# Exploring a nanobody interface with acyl carrier protein

The target is acyl carrier protein from Cyanophyceae: MWRSLKNFFSSLWTYSDLSPDLRMRGRVNKALRHRPNLTVTEWHQTLWQSHEVAEVISEFVYQKMRAYSGVEFGRVRPGDRLNEDLHLPLICWFDWESSFCEEFYNSFGIDLEMAFDAGEFTTLGDLVLFLNRQLLSVNHS

The starting nanobody, numbered sequentially rather than by an antibody scheme: QVQLVESGGGLVQAGGSLRLSCAASGSISSYLILGWYRQAPGKQRELVAAILSDGYTNYADSVKGRFTLSRDNAKNTVYLQMNSLKPEDTAVYYCNVKGKHRYWGQGTQVTVSS

The predicted pose of the binder on its target:
């Protein structure tokens, strides 16, 4: 009976949804390996500046998503799909959205709360443009 | 150090086409980023199009669908095909390559008359 309790508690605390899927993370990085790994400055200047994205927004996304996902983000492109190509729900920490919104507030003073739903974004470009709009709306008000 | 020479600029009527070429004095396959910038009088230089070493391309919103960037590594040449030209496209066009360092061409004038 008491040996069964150890197994029960182990199954409760070993669920993979509490930690990133490291095998999937490896597969995502392998799939991107043929792409040049841009620095954060090159990533902004080459991919985002021509679309009027503020440098602070592209830098935030680059640094935070690299930290949460373990993906070499200099290889990620605006058209990459967050679920189907990057597999973010599997490779990020289980509650990365809460940390992302908290860090966005700490950086920009903007509360994303009900406006932020990662499931509403198809591509990285959708996410970046959404965040840029939040920054621009505050600066115009 | 590489030298870049643009050609193919000129005067064209609105709705017309031009093809810009950028010949490099050395191999372009070693650069991470190859691109075209433009600068109209009184305006800041802006990115028009870029191509990465793996073939990924990015275009400014104002030219997407009208301009096509390509490269020929064997000829060390980058091209910009410009279709459906508008007076707003009038500018000096500069070739640019980026690896460890960034290098610029001297520029070629494109003028689109209405």
């Amino acid at each position: 009976m008491w040996r069964s309790l150890k197994n029960f508690f182990s199954s409760l605390w070993t669920y993979s949804d509490l930690s990133p899927d490291l095998r999937m993370r490896g597969r995502v990085n392998k799939a991107l390996r043929h792409r040049p790994n841009l620095t954060v400055t090159e990533w902004h200047q080459t991919l985002w500046q021509s679309h009027e994205v503020a440098e602070v927004i592209s830098e935030f996304v680059y640094q935070k998503m690299r930290a949460y996902s373990g993906v070499e983000f200099g290889r990620v492109r605006p058209g990459d799909r967050l679920n189907e190509d990057l597999h973010l729900p599997l490779i990020c920490w289980f509650d990365w959205e809460s940390s992302f919104c908290e860090e966005f507030y700490n950086s920009f003073g903007i509360d994303l709360e009900m406006a932020f739903d990662a499931g509403e974004f198809t591509t990285l470009g959708d996410l970046v443009l959404f965040l840029n709009r939040q920054l621009l709306s505050v600066n115009h008000s | 150090q590489v030298q870049l020479v643009e050609s193919g600029g000129g005067l064209v009527q609105a709705g017309g086409s031009l093809r810009l070429s950028c010949a490099a004095s050395g191999s372009i396959s070693s650069y991470l980023i190859l691109g075209w910038y433009r600068q109209a009088p009184g305006k800041q230089r802006e990115l028009v199009a870029a191509i990465l070493s793996d073939g990924y391309t990015n275009y400014a919103d104002s030219v997407k669908g009208r301009f096509t960037l390509s490269r020929d590594n064997a000829k060390n040449t980058v091209y910009l095909q410009m279709n459906s030209l508008k007076p707003e496209d009038t500018a000096v066009y500069y070739c640019n390559v980026k690896g460890k360092h960034r290098y610029w061409g001297q520029g070629t004038q494109v003028t689109v008359s209405s």

All structures and binding changes below are computational predictions, not experimental observations.

## 1. What do L52F and Y59I do together?

Result: Predicted affinity decreases sharply. In the starting template, CDR2's Leu52 rests against the target's Pro36 and Arg77, while Tyr59 only grazes its Ser50 and His51. The mutant has no reliable docking arrangement. A rigid phenyl ring may fit poorly at 52, but either substitution could be responsible.

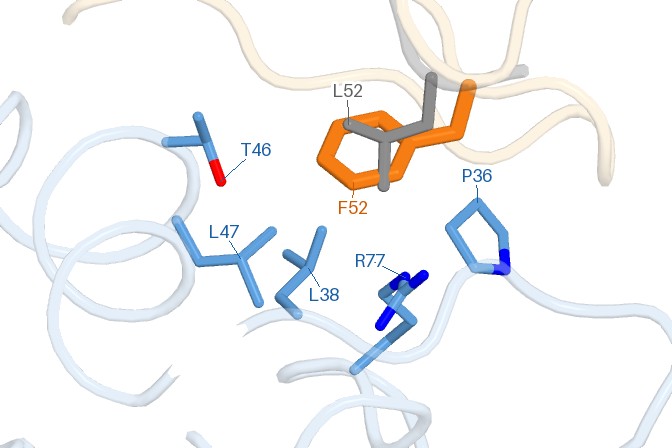
L52F near target Pro36 and Arg77, with the old side chain gray, the new one orange and target residues blue. These views use one predicted model apiece and draw its polar contacts as dashes; the text follows the consensus of the predictions, so the two can differ.

## 2. How does I33L affect binding?

Result: The predicted affinity falls steeply. Ile33, in CDR1, lies against the target's Leu38 and Glu42, but with leucine the model cannot place the nanobody with certainty. The two side chains are isomers, so branching shape probably matters here beyond hydrophobicity alone.

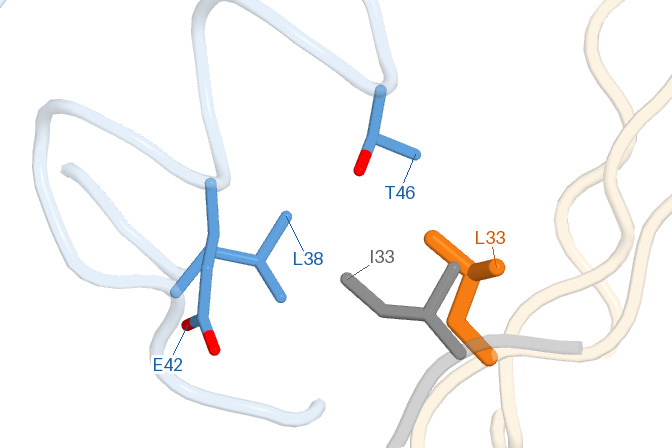
I33L beside target Leu38, Glu42 and Thr46.

## 3. What happens with L32I and D54N?

Result: There is a large decrease in predicted affinity. CDR1's Leu32 only brushes the target's Pro36 and Glu42, whereas CDR2's Asp54 sits against its Arg35 and Pro36. The mutant's position is uncertain, and this pairing cannot separate altered branching from lost charge.

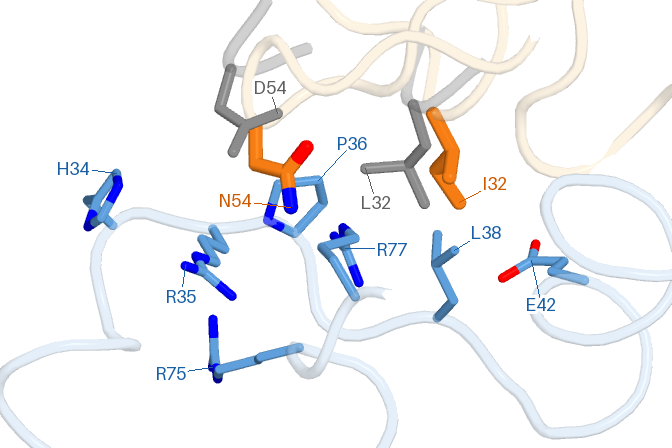
L32I and D54N, overlaid on the template's pose near target Arg35, Pro36 and Glu42.

## 4. What does Y56V change?

Result: Predicted affinity drops substantially. CDR2's Tyr56 leans on the target's Leu47 and Arg77, and the valine mutant finds no dependable binding mode. A broad aromatic ring can cover both a hydrophobic side chain and an arginine, which valine is probably too short to do.

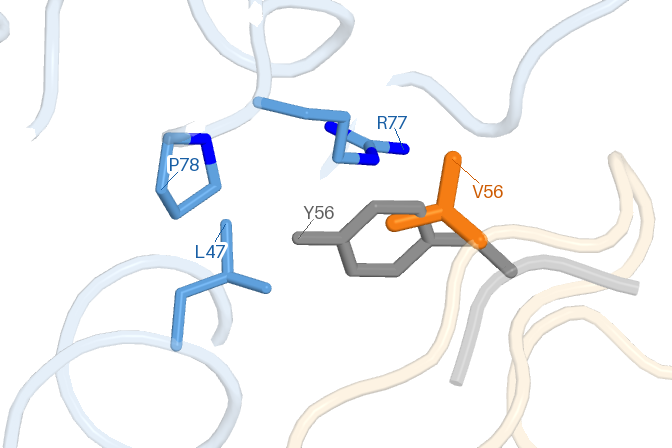
Y56V beside target Leu47, Arg77 and Pro78.

## 5. How does D54Y fare?

Result: The mutant's predicted affinity is much lower. The fit of Asp54 against the target's Arg35 and Pro36 gives way to an uncertain complex. Tyrosine adds bulk and removes a negative charge beside an arginine-bearing loop, and either could be costly.

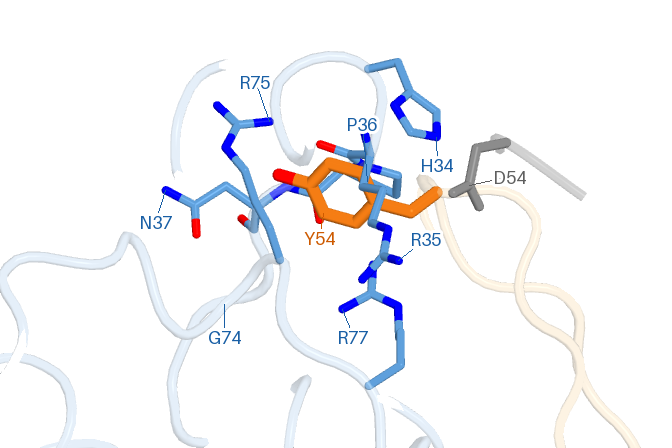
D54Y, overlaid on the template's pose near target Arg35, Pro36 and Arg77.

## 6. What is the effect of D54W?

Result: Predicted affinity decreases greatly, again without a trustworthy placement. Tryptophan can stack with proline or arginine in principle, yet like tyrosine it seems a poor substitute for the small, acidic Asp54 at the target's Arg35 and Pro36.

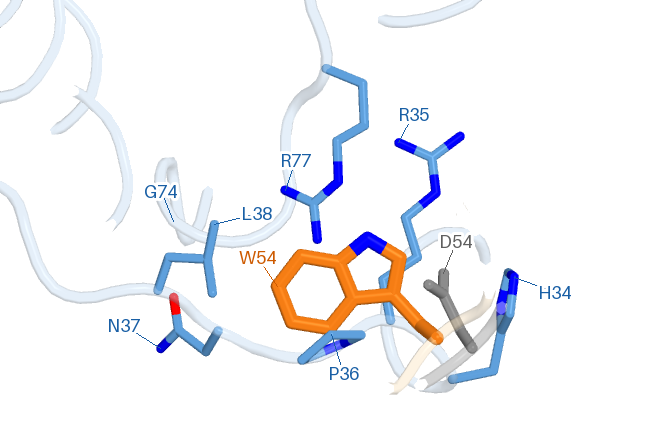
D54W, overlaid on the template's pose near target Arg35 and Pro36.

## 7. What follows from S53R?

Result: Predicted affinity increases, and this mutant becomes the template. CDR2's Ser53 makes only glancing contact with the target's Pro36, and so does the longer, positively charged arginine. The contacts do not explain the gain.

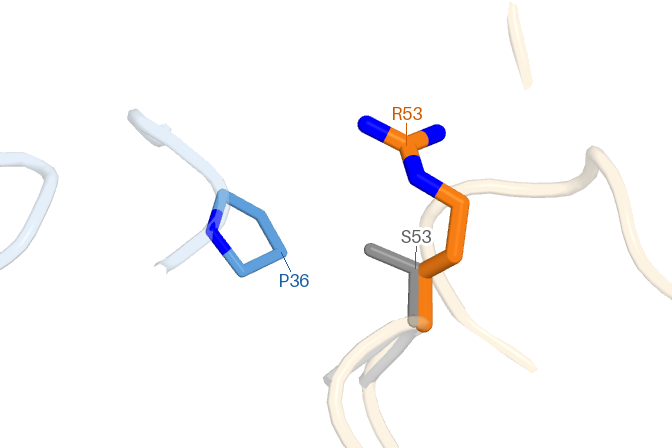
S53R beside target Pro36.

## 8. What does L32K do?

Result: The predicted affinity rises, so L32K joins S53R in the template. In the preceding template, Leu32 touches the target's Pro36 and Leu38. Lysine gives up Leu38, keeps Pro36 and forms a salt bridge with Glu42 on a target helix. Its build plausibly suits this spot, offering a hydrocarbon stem for the proline and a positive tip for the glutamate.

Elsewhere, the nanobody's Ile33, Arg53 and Asp54 gain contact with the target's Leu38, Pro36 and Arg35, respectively. The nanobody's framework Leu47 loses contact with target Ser50.

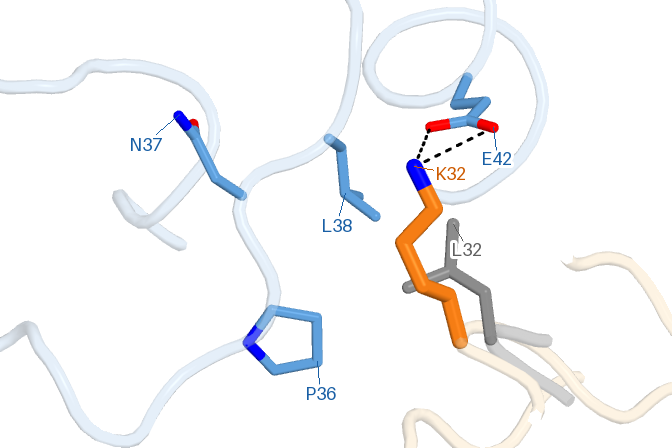
L32K among target Pro36, Leu38 and Glu42.

## 9. How do Y31F and R53S combine?

Result: Together they increase predicted affinity. The template now carries Y31F and L32K, with serine restored at 53.

Neither tyrosine nor phenylalanine at CDR1 position 31 touches the target consistently. Arg53 rests on target Pro36, which serine merely skims, while the nanobody's Leu52 gains contact with that proline. A subtle loop adjustment may help, but neither substitution can take the credit alone.

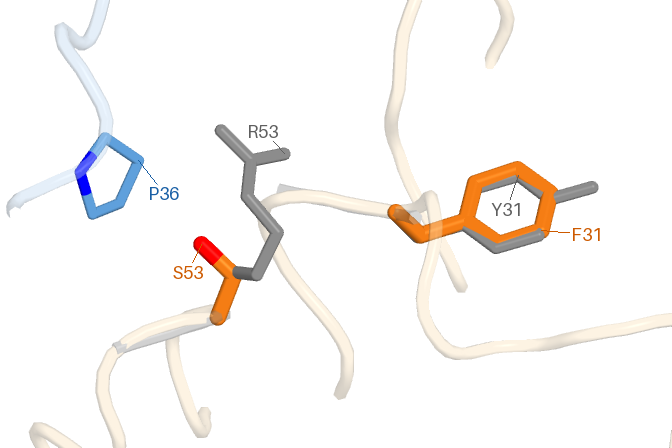
Y31F and R53S, shown with target Pro36.

## 10. What comes of L52Q with D54W?

Result: A steep decrease in predicted affinity follows, and the docking becomes unreliable. Leu52 and Asp54 both meet the target's Pro36 in the template, also reaching Arg77 and Arg35, respectively. D54W was already damaging by itself on the starting template, so this mutant says little about polar glutamine at 52.

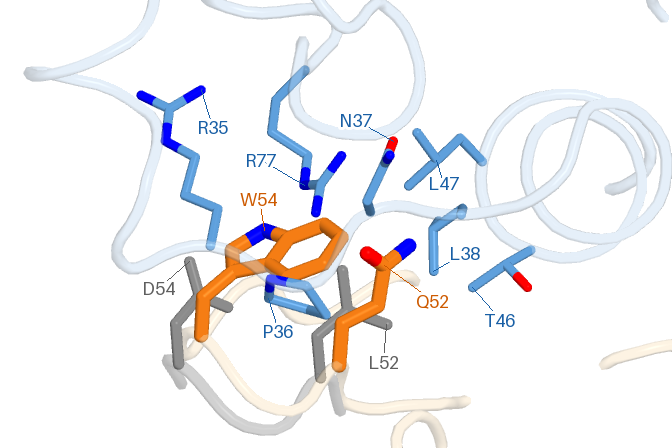
L52Q and D54W, overlaid on the template's pose near target Arg35, Pro36 and Arg77.

## 11. What happens with A50L and Y56F?

Result: Predicted affinity is far lower. In CDR2, Leu50 presses on the target's Thr46, which alanine hardly reached, and Phe56 keeps tyrosine's contacts with target Leu47 and Arg77. However, the nanobody's framework residues Leu47 and Asp61 lose their packing against target Thr46 and His51, respectively.

The larger leucine may push the framework away, although the missing tyrosine hydroxyl could also matter. A new contact in one place can come with losses in others.

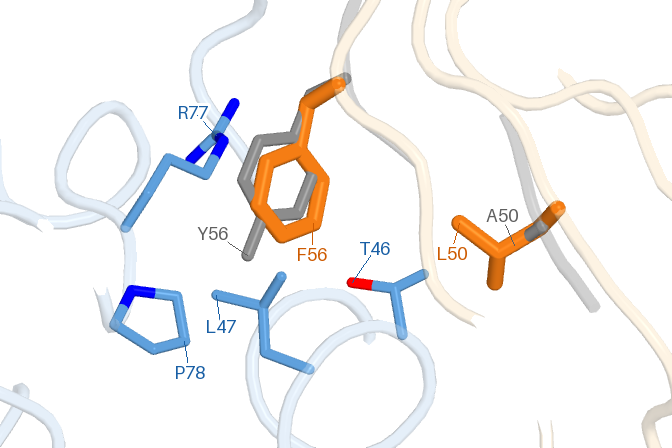
A50L and Y56F near target Thr46, Leu47 and Arg77.

## 12. How does G99R affect binding?

Result: Predicted affinity decreases. CDR3's Gly99 lightly touches the target's Glu42, but arginine makes no lasting target contact, despite its complementary charge. The nanobody's Lys32 gains contact with target Leu38, which does not offset the loss. Glycine's backbone flexibility may be useful to this loop.

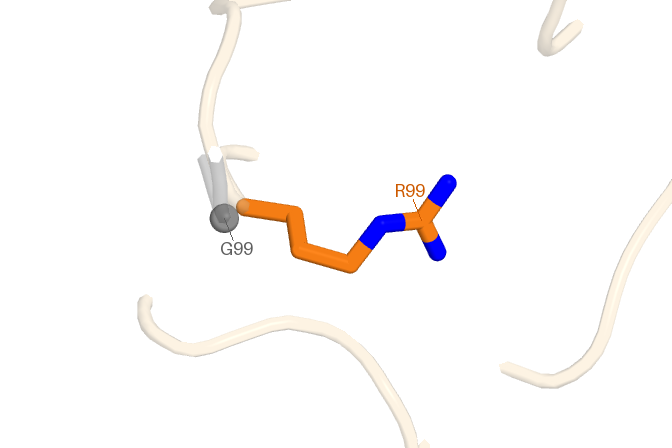
G99R, with no target residue close enough to be drawn.

## 13. What do S53I and D54G do together?

Result: Predicted affinity falls a long way, and no clear binding mode emerges. Ser53 sits at the fringe of the target's Pro36, while glycine removes the side chain that Asp54 sets against Arg35 and Pro36. That loss fits the earlier results at 54, though the bulkier Ile53 may contribute.

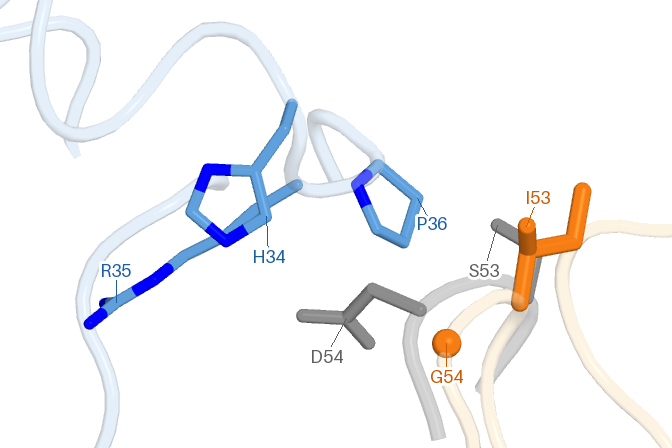
S53I and D54G, overlaid on the template's pose near target His34, Arg35 and Pro36.

## 14. What does D54N do on its own?

Result: It sharply decreases predicted affinity and leaves the nanobody's placement in doubt. Asparagine is nearly the size of aspartate, so bulk is an unlikely explanation. The negative charge near the target's Arg35 and Pro36 probably matters, even though Asp54 shows no salt bridge. D54N could therefore account for mutant 3 without any effect from L32I.

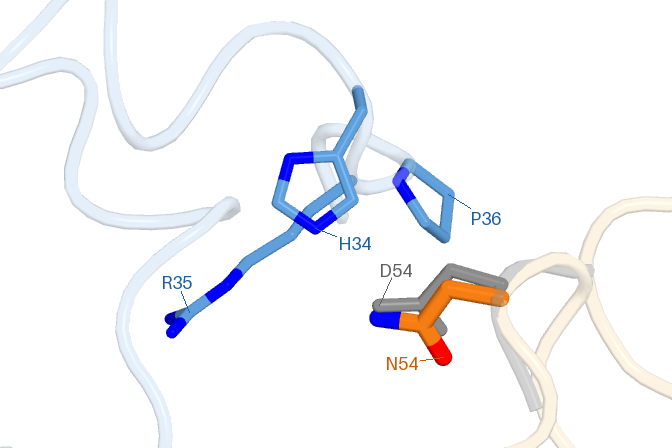
D54N, overlaid on the template's pose near target His34, Arg35 and Pro36.

## 15. How does S53D with N58Q fare?

Result: The predicted decrease in affinity is large, with no well-defined complex. In CDR2, Ser53 just reaches the target's Pro36, whereas Asn58 hydrogen-bonds to its Ser50, His51 and the backbone of Thr46. Glutamine's extra carbon could put the amide out of register, but the new charge at 53 cannot be ruled out.

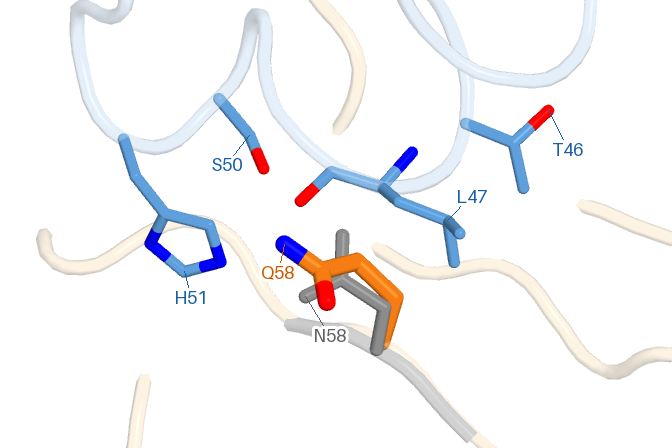
N58Q, overlaid on the template's pose near target Thr46, Ser50 and His51.

## 16. What is the effect of K32H?

Result: Predicted affinity is essentially unchanged, and the template keeps lysine. Histidine retains the contact with target Pro36 and replaces the Glu42 salt bridge with a hydrogen bond and close packing. A polar partner for that glutamate may be enough, even without a full positive charge.

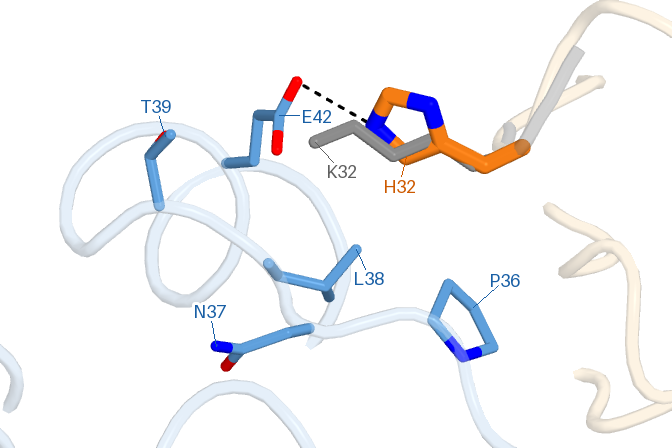
K32H among target Pro36, Leu38 and Glu42.

## What this target wants from a binder

The best design is mutant 9, which differs from the start by Y31F and L32K and has much higher predicted affinity: QVQLVESGGGLVQAGGSLRLSCAASGSISSFKILGWYRQAPGKQRELVAAILSDGYTNYADSVKGRFTLSRDNAKNTVYLQMNSLKPEDTAVYYCNVKGKHRYWGQGTQVTVSS

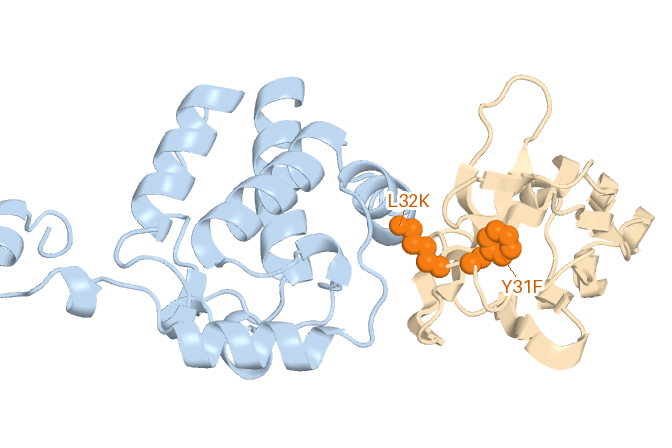
The final complex, with the target pale blue, the nanobody pale orange and the side chains changed by Y31F and L32K as orange spheres.

Around the target's Glu42, the predictions favor lysine or histidine at nanobody position 32, able to touch Pro36 while bonding to the glutamate. Isoleucine is preferred to leucine at 33. CDR3's Lys98, never varied, supplies another salt bridge to Glu42.

In CDR2, they favor a small acidic residue at 54 beside target Arg35 and Pro36, and tyrosine over valine at 56 against target Leu47 and Arg77. Hydrophobic Leu52 and hydrogen-bonding Asn58 also look worth keeping, although each was changed only in a pair. The nanobody's framework completes the interface, with Leu47 against target Thr46 and Asp61 hydrogen-bonded to target His51.

The predictions argue against neutralizing or enlarging Asp54, placing arginine at 99, and combining A50L with Y56F. Even conservative substitutions can be costly at the established contacts, while the predicted gains come from the neighboring positions 31, 32 and 53.